Antibody Fv variants against an XRE family transcriptional regulator

Target, an XRE family transcriptional regulator from Betaproteobacteria (possibly a single domain): MKPHEKLPQPSPDEVRAARKAVGLPQTEASQVVSDAGAKGYRTWQRYEAPLGSADHRPIPNGVWELFLLRTDQHPTHLMVNRKAVPTAKSTASLRTVGR

Starting Fv, with heavy chain (HC) and light chain (LC) each numbered sequentially: VH: EVQLVQSGPELKKPGASVKVSCKASGYTFTSFEMNWVRQAPGQGLEWMGWIKTKTGKPTYADDFKGRFVFSLDTSVSTAYLQISSLKAEDTAVYYCERGYGFRNWGQGTLVTVSS VL: DIQVTQSPSSLSASVGDRVTITCITSTDIEKVINWYQQKPGKVPKLLISGSDDLMPGVPSRFSGSGSGTDFTLTISSLQPEDVATYYCLQLNEDTVTFGQGTKVEIK

Backbone model:
Amino acid sequence: MKPHEKLPQPSPDEVRAARKAVGLPQTEASQVVSDAGAKGYRTWQRYEAPLGSADHRPIPNGVWELFLLRTDQHPTHLMVNRKAVPTAKSTASLRTVGR
Amino acid sequence: EVQLVQSGPELKKPGASVKVSCKASGYTFTSFEMNWVRQAPGQGLEWMGWIKTKTGKPTYADDFKGRFVFSLDTSVSTAYLQISSLKAEDTAVYYCERGYGFRNWGQGTLVTVSS
Amino acid sequence: DIQVTQSPSSLSASVGDRVTITCITSTDIEKVINWYQQKPGKVPKLLISGSDDLMPGVPSRFSGSGSGTDFTLTISSLQPEDVATYYCLQLNEDTVTFGQGTKVEIK
Repeated sequence: MKPHEKLPQPSPDEVRAARKAVGLPQTEASQVVSDAGAKGYRTWQRYEAPLGSADHRPIPNGVWELFLLRTDQHPTHLMVNRKAVPTAKSTASLRTVGR
Repeated sequence: EVQLVQSGPELKKPGASVKVSCKASGYTFTSFEMNWVRQAPGQGLEWMGWIKTKTGKPTYADDFKGRFVFSLDTSVSTAYLQISSLKAEDTAVYYCERGYGFRNWGQGTLVTVSS
Repeated sequence: DIQVTQSPSSLSASVGDRVTITCITSTDIEKVINWYQQKPGKVPKLLISGSDDLMPGVPSRFSGSGSGTDFTLTISSLQPEDVATYYCLQLNEDTVTFGQGTKVEIK
């Protein structure tokens, strides 16, 4: 397993598309990744602002990845509850059967 | 999925108090603030304020500082609006609403204040 | 306390007409206007977020524009099911203010 693999930096249109894919207004998209209330909404608006505009702010990679994970849009990974993840007991069973 | 279910209608006399409840389900209660909105009969929508569900810290719009109190019980995912010293002009539908999207509304609670 | 002035307070138009509703704010609110449709006895339904962002499932005849203090909701071709009261919502850092509403009717 790779310890970490950075996603490409998304364009503003890609950020907007990811939000719209789950039917969220910008204020609720910001709340997926931030507890900052109205200030988080302004920050999210800047992630979607056109490249070259004075308002544009690139979305940090960690914020982008968290948004995709929490909205089930991550290209290579998903979030599961800790209780649903098999333990070492499941791995031992595979070795026993793999004869 | 997201549901906000409010308590039933109330008929009160001037000077009484009322407590409206708003039970949330279908999401993590502490992940979104809870707003309260008033609509008097035949009138427009009026934002009363909000409460941070992680901390219980309320913020009231200027016209709602005093007799209006927001509170929570996070163990049952429920927000409360208490109105004391009720006046006839408090007659309205009171809505709870989740977060700053203003798209996940409770069904409203009619509070009627009459002599 | 930010004032939001919505105009007109009511209008009557024919099916197929272009309808424009305006919200003017007392101060520059940094482009945060949402637009809602409310039918009698129903909760408000969000149509437009962030001045111009159409919500899923909302017909494309609805559009929003504006910034600063002047914002508009446009219905390009009014339909019978669009009869409702429309509200703008101003969202700032710590305050939320609704416009007083515009009642839209069919002639």

All structures and effects on binding were computed predictions, not measurements.

1. The first variant was HC F32→L/Y100→F/R103→N. F32 had rested against target Q31, Y100 against target T27, G37 and A38, and R103 against target P25 while salt-bridging target E28. With these swaps applied, contact with the target was predicted to weaken, and the starting design remained the running best. No reliable pose emerged; losing the salt bridge may have mattered, but that swap was not isolated.

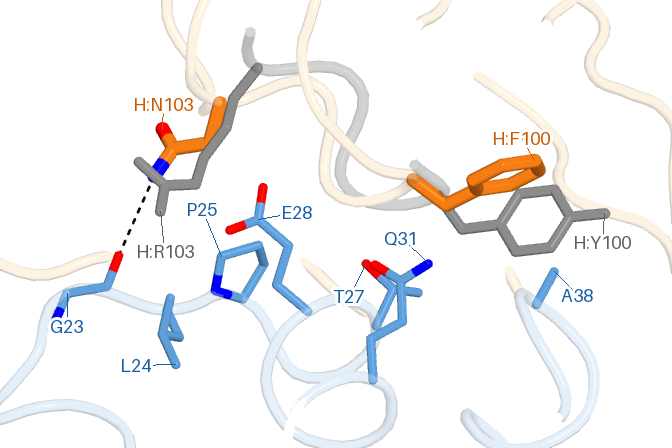
HC Y100→F/R103→N near target P25, T27, E28 and A38, with old side chains gray, new ones orange and target residues blue. Throughout, dashed lines are the polar contacts of just the one model drawn; the discussion ignores those that don't recur across predictions.

2. In LC I29→G/E30→D/M55→E, I29 had lacked a steady contact, E30 had paired with target R42, and M55 had lain against target P25. On assessment, the modelled binder underperformed the running best. Its placement was uncertain. Aspartate may reach the arginine less easily, and a charged glutamate is plausibly a poor neighbour for a proline ring.

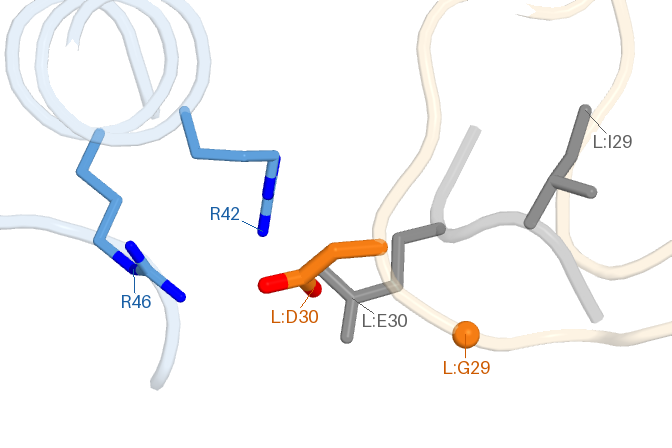
LC I29→G/E30→D, overlaid on the earlier design's pose, with target R42 and R46.

3. HC S31→L replaced a CDR-H1 serine that only grazed target Q31. The predicted consequence was improved binding, and this variant became the running best. Leucine packed against target R70 and T96, probably burying surface beyond the serine's reach. The gain came despite HC E97 now lying near the like-charged target E28.

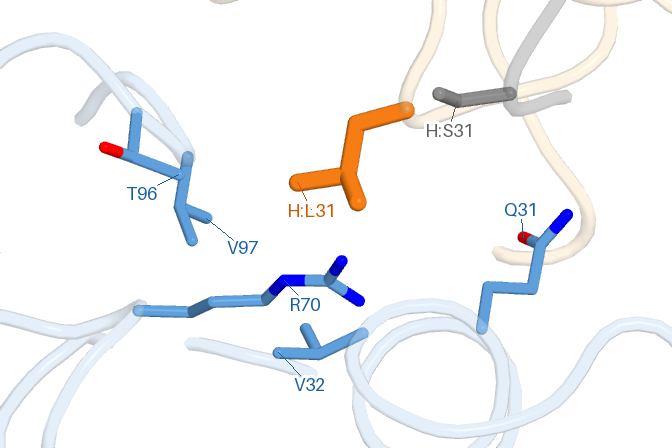
HC S31→L with target Q31, V32, R70, T96 and V97.

4. HC G99→E/LC L91→F altered both CDR3 loops, where the glycine had brushed target Q31 and the leucine had leaned on target T27. Once both swaps were made, binding was expected to be far weaker than in the running best. No dependable pose was found. The glutamate may have been repelled by target E28, or either larger side chain may have crowded the interface.

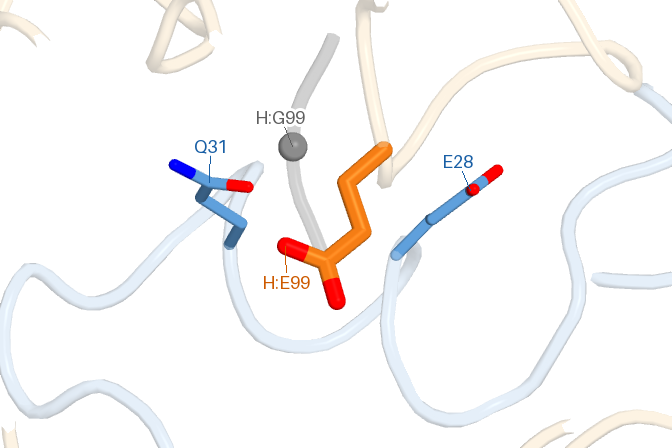
HC G99→E with target E28 and Q31.

5. Next came HC G26→F/HC R98→F/LC G50→R. G26 had lightly touched target R95 and G98, and G50 target Q26, while R98 had salt-bridged target E28 and hydrogen-bonded to the target V97 backbone. Assessed computationally, the binder fell far short of the running best. It could not be placed reliably; lost arginine contacts and bulk at two glycine sites were both plausible causes.

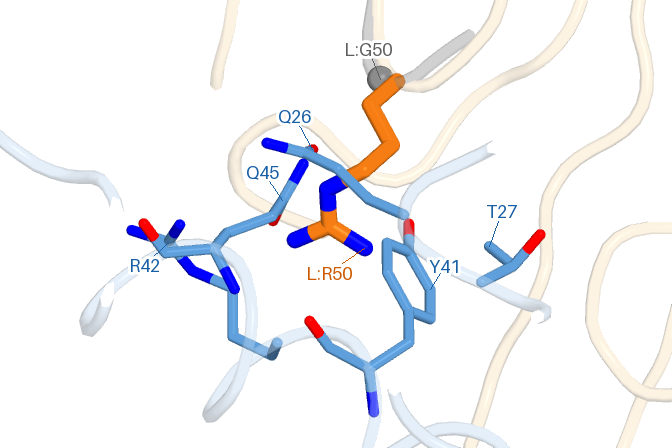
LC G50→R, overlaid on the earlier design's pose, with target Q26, Y41 and Q45.

6. HC Y27→P removed a CDR-H1 ring that had sat against target V97. The computed result was worse binding, so the swap was dropped. Proline made no steady contact. New backbone hydrogen bonds, from HC G101 to target T27 and LC G50 to target Y41, apparently did not make up for the lost packing.

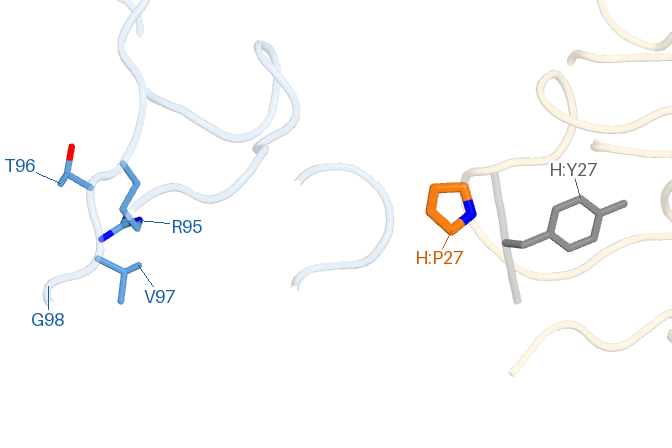
HC Y27→P with target R95, T96, V97 and G98.

7. HC E33→G/LC E93→D changed a glutamate hydrogen-bonded to target Q31 and another that skimmed target A38, respectively. When the pair was applied, predicted contact weakened relative to the running best. The pose was unresolved, though a lost hydrogen bond or a floppier CDR-H1 could account for the decline.

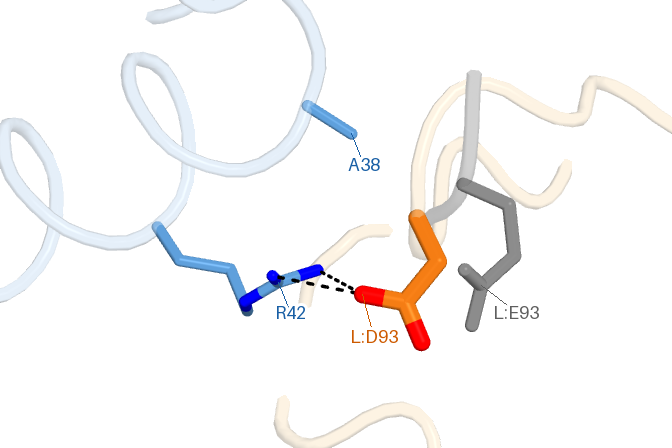
LC E93→D with target A38 and R42.

8. HC F102→L exchanged a CDR-H3 ring that had only marginal contact with target E28. In the prediction, the binder did worse than the running best. It had no trustworthy pose, and the earlier contacts did not explain the result.

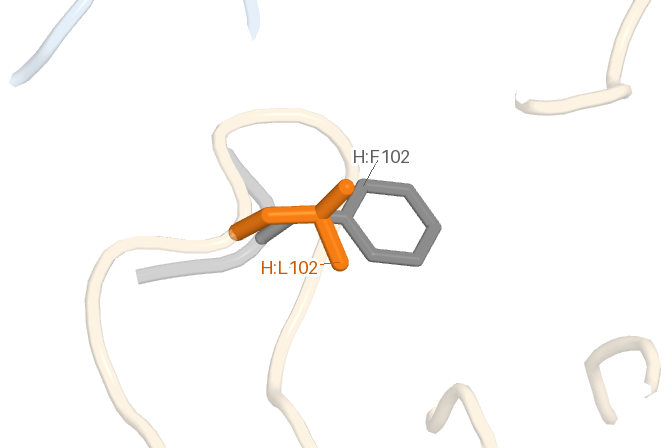
HC F102→L, with no target residue close enough to be drawn.

9. HC Y100→W/HC F102→S/LC V32→A followed. Y100 had packed against target T27, Q31, G37 and A38, F102 had grazed target E28, and V32 had met target Y41. The modelled effect was better binding, and all three swaps were carried forward. W100 kept the backbone hydrogen bonds to target T27 and Q31 and reached Y41, which A32 still touched, while S102 settled against target E28. HC L31 added packing with target V32, and HC K52 and G101 gained hydrogen bonds to target D35 and T27, although HC E33 lost its bond to Q31. The smaller side chains may have made room for tryptophan, but no swap could be credited alone.

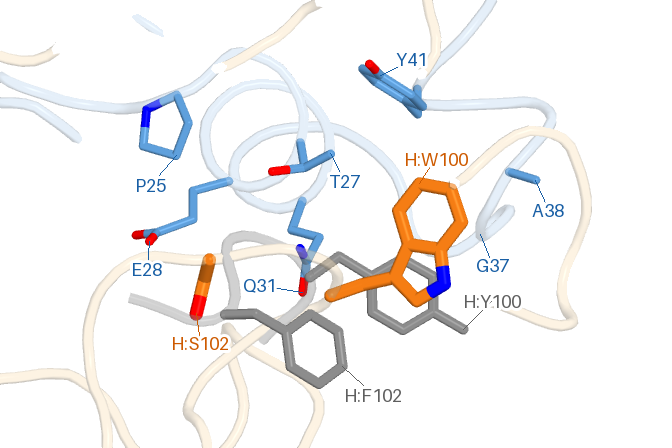
HC Y100→W/F102→S with target T27, E28, Q31, A38 and Y41.

10. In LC E30→W/A32→Y/G50→K, E30 had salt-bridged target R42 and R46, A32 had contacted target Y41, and G50 had skirted target Q26, Y41 and Q45. With these in place, contact was predicted to weaken sharply against the running best. No credible pose remained. Three large side chains probably overfilled the space around target Y41, and the arginines lost an acidic partner.

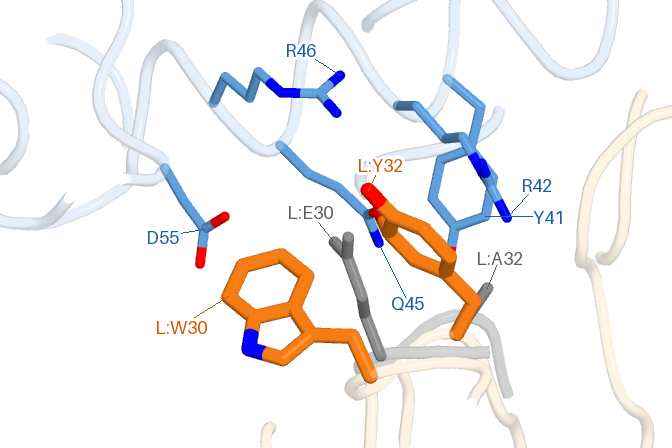
LC E30→W/A32→Y with target Y41, R42, Q45 and R46.

11. HC F32→Y added a hydroxyl to a ring nestled among target E28, Q31 and V32. On evaluation, the modelled binder trailed the running best by a wide margin. Its pose was uncertain, but so large an effect suggested a snug site with no room or partner for the hydroxyl.

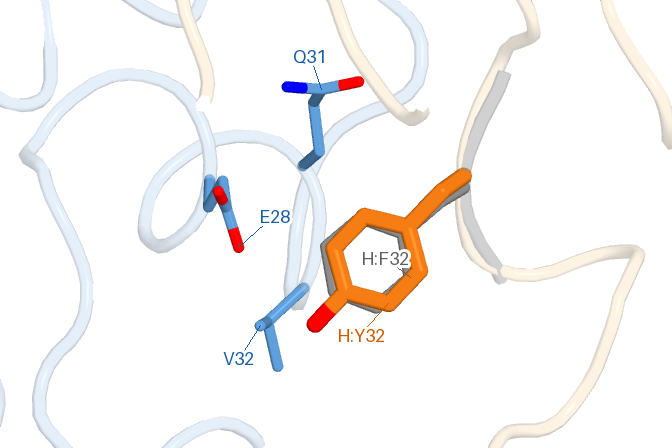
HC F32→Y with target E28, Q31 and V32.

12. HC S102→H replaced the serine lying against target E28. The predicted consequence was much worse binding than in the running best. The complex could not be modelled confidently. The ring may not have fitted alongside HC W100, although size alone could not explain this position, since leucine had earlier fared worse than phenylalanine.

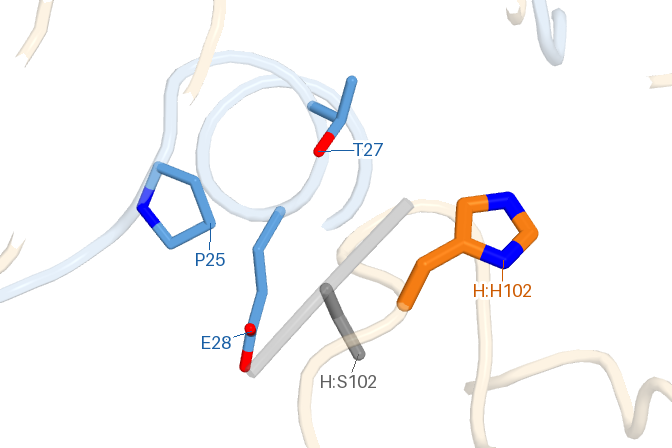
HC S102→H with target P25, T27 and E28.

13. HC F32→Y/K57→E again changed the ring touching target E28, Q31 and V32, along with a CDR-H2 lysine that had no steady contact. When both were applied, computed binding fell far below the running best. There was no reliable pose, and the tyrosine's earlier result suggested that it was sufficient to cause the drop.

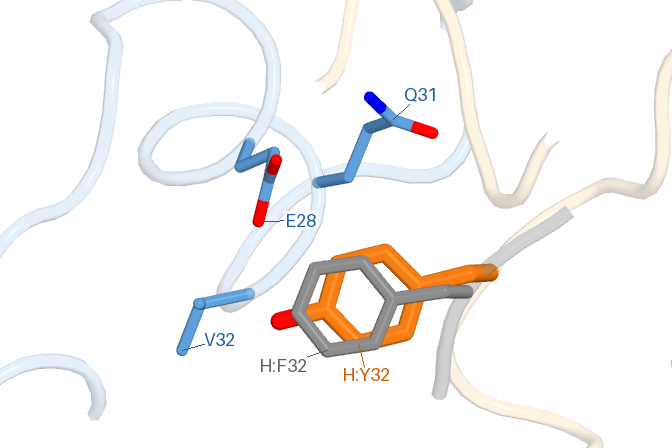
The HC F32→Y swap beside target E28, Q31 and V32.

14. LC N92→F/T95→V altered CDR-L3, where N92 had hydrogen-bonded to target R42 and T95 had made no steady contact. As assessed by prediction, the binder outperformed the running best and replaced it. F92 packed against target R42 and bonded to it through the backbone, while V95 still lacked a steady contact. Laying a ring on the arginine plausibly outweighed two losses: the LC E30 salt bridge to R42 and the HC W100 backbone bond to target T27.

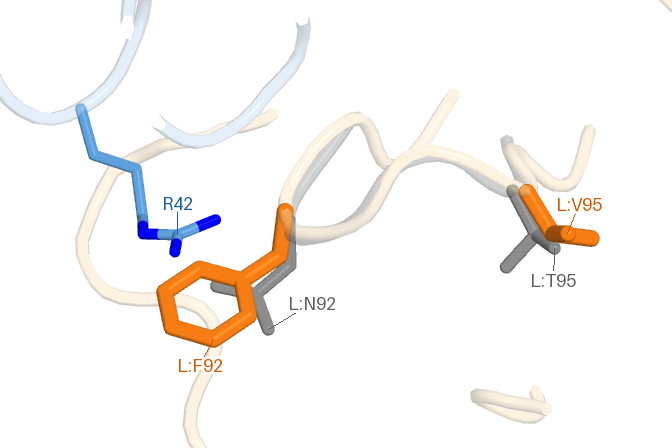
LC N92→F/T95→V with target R42.

15. In LC G50→S/F92→W/E93→S, G50 had brushed target Q26, Y41 and Q45, F92 had lain on target R42, and E93 had grazed target A38 and R42. The computed result was improved binding, and the swaps were kept. S50 hydrogen-bonded to target Q26 and Y41, W92 retained the R42 contacts, and S93 only skimmed A38; LC A32 no longer packed against Y41. The new hydrogen bonds and broader ring may both have helped, but their effects were not separated.

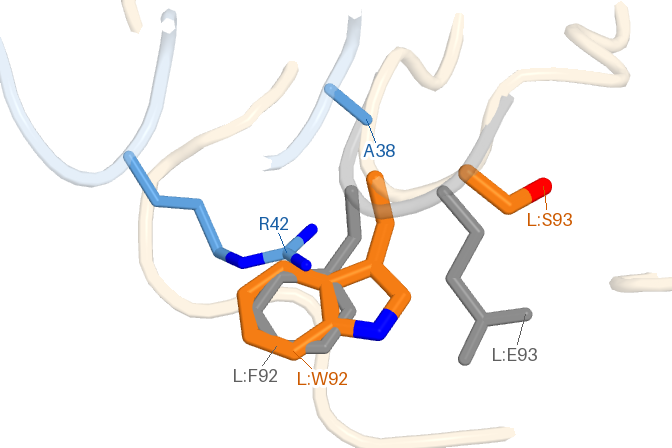
LC F92→W/E93→S with target A38 and R42.

Variant 15 was the overall best, with far better predicted binding than the start and a confidently modelled interface. It carried HC S31→L/Y100→W/F102→S and LC V32→A/G50→S/N92→W/E93→S/T95→V.

Final design: VH: EVQLVQSGPELKKPGASVKVSCKASGYTFTLFEMNWVRQAPGQGLEWMGWIKTKTGKPTYADDFKGRFVFSLDTSVSTAYLQISSLKAEDTAVYYCERGWGSRNWGQGTLVTVSS VL: DIQVTQSPSSLSASVGDRVTITCITSTDIEKAINWYQQKPGKVPKLLISSSDDLMPGVPSRFSGSGSGTDFTLTISSLQPEDVATYYCLQLWSDVVTFGQGTKVEIK

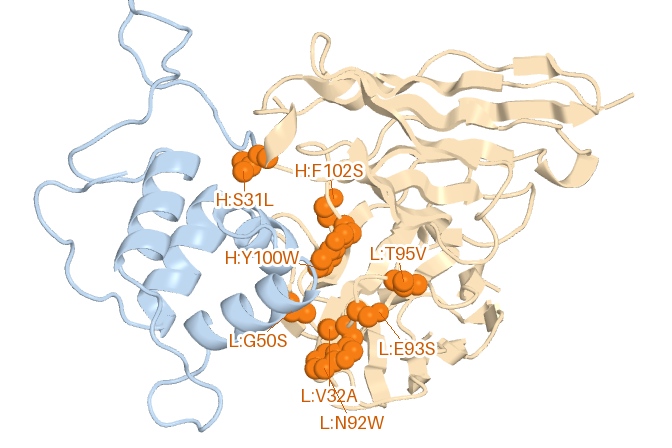
The whole final complex, with the target pale blue, the binder pale orange and side chains that differ from the start as orange spheres.

On HC, the predictions favored aromatic or aliphatic side chains at Y27, L31 and F32, covering target Q31, V32, R70, T96 and V97. They also favored a large aromatic at W100 against target T27, G37, A38 and Y41, accompanied by a small S102. Complementary charges persisted in the best design: HC R98 and R103 with target E28, HC K54 with target D35, and LC D53 with target R19 and K20.

On LC, they favored a small hydrogen-bonding residue at 50 facing target Q26 and Y41, an aromatic at 92 against target R42, and uncharged L46, S49 and M55 around target P25. Single swaps argued against proline at HC 27, tyrosine at HC 32, and leucine or histidine at HC 102. Combined swaps argued, less directly, against removing the CDR-H3 arginines, adding an acid at HC 99, or putting bulky residues at LC 32 and 50.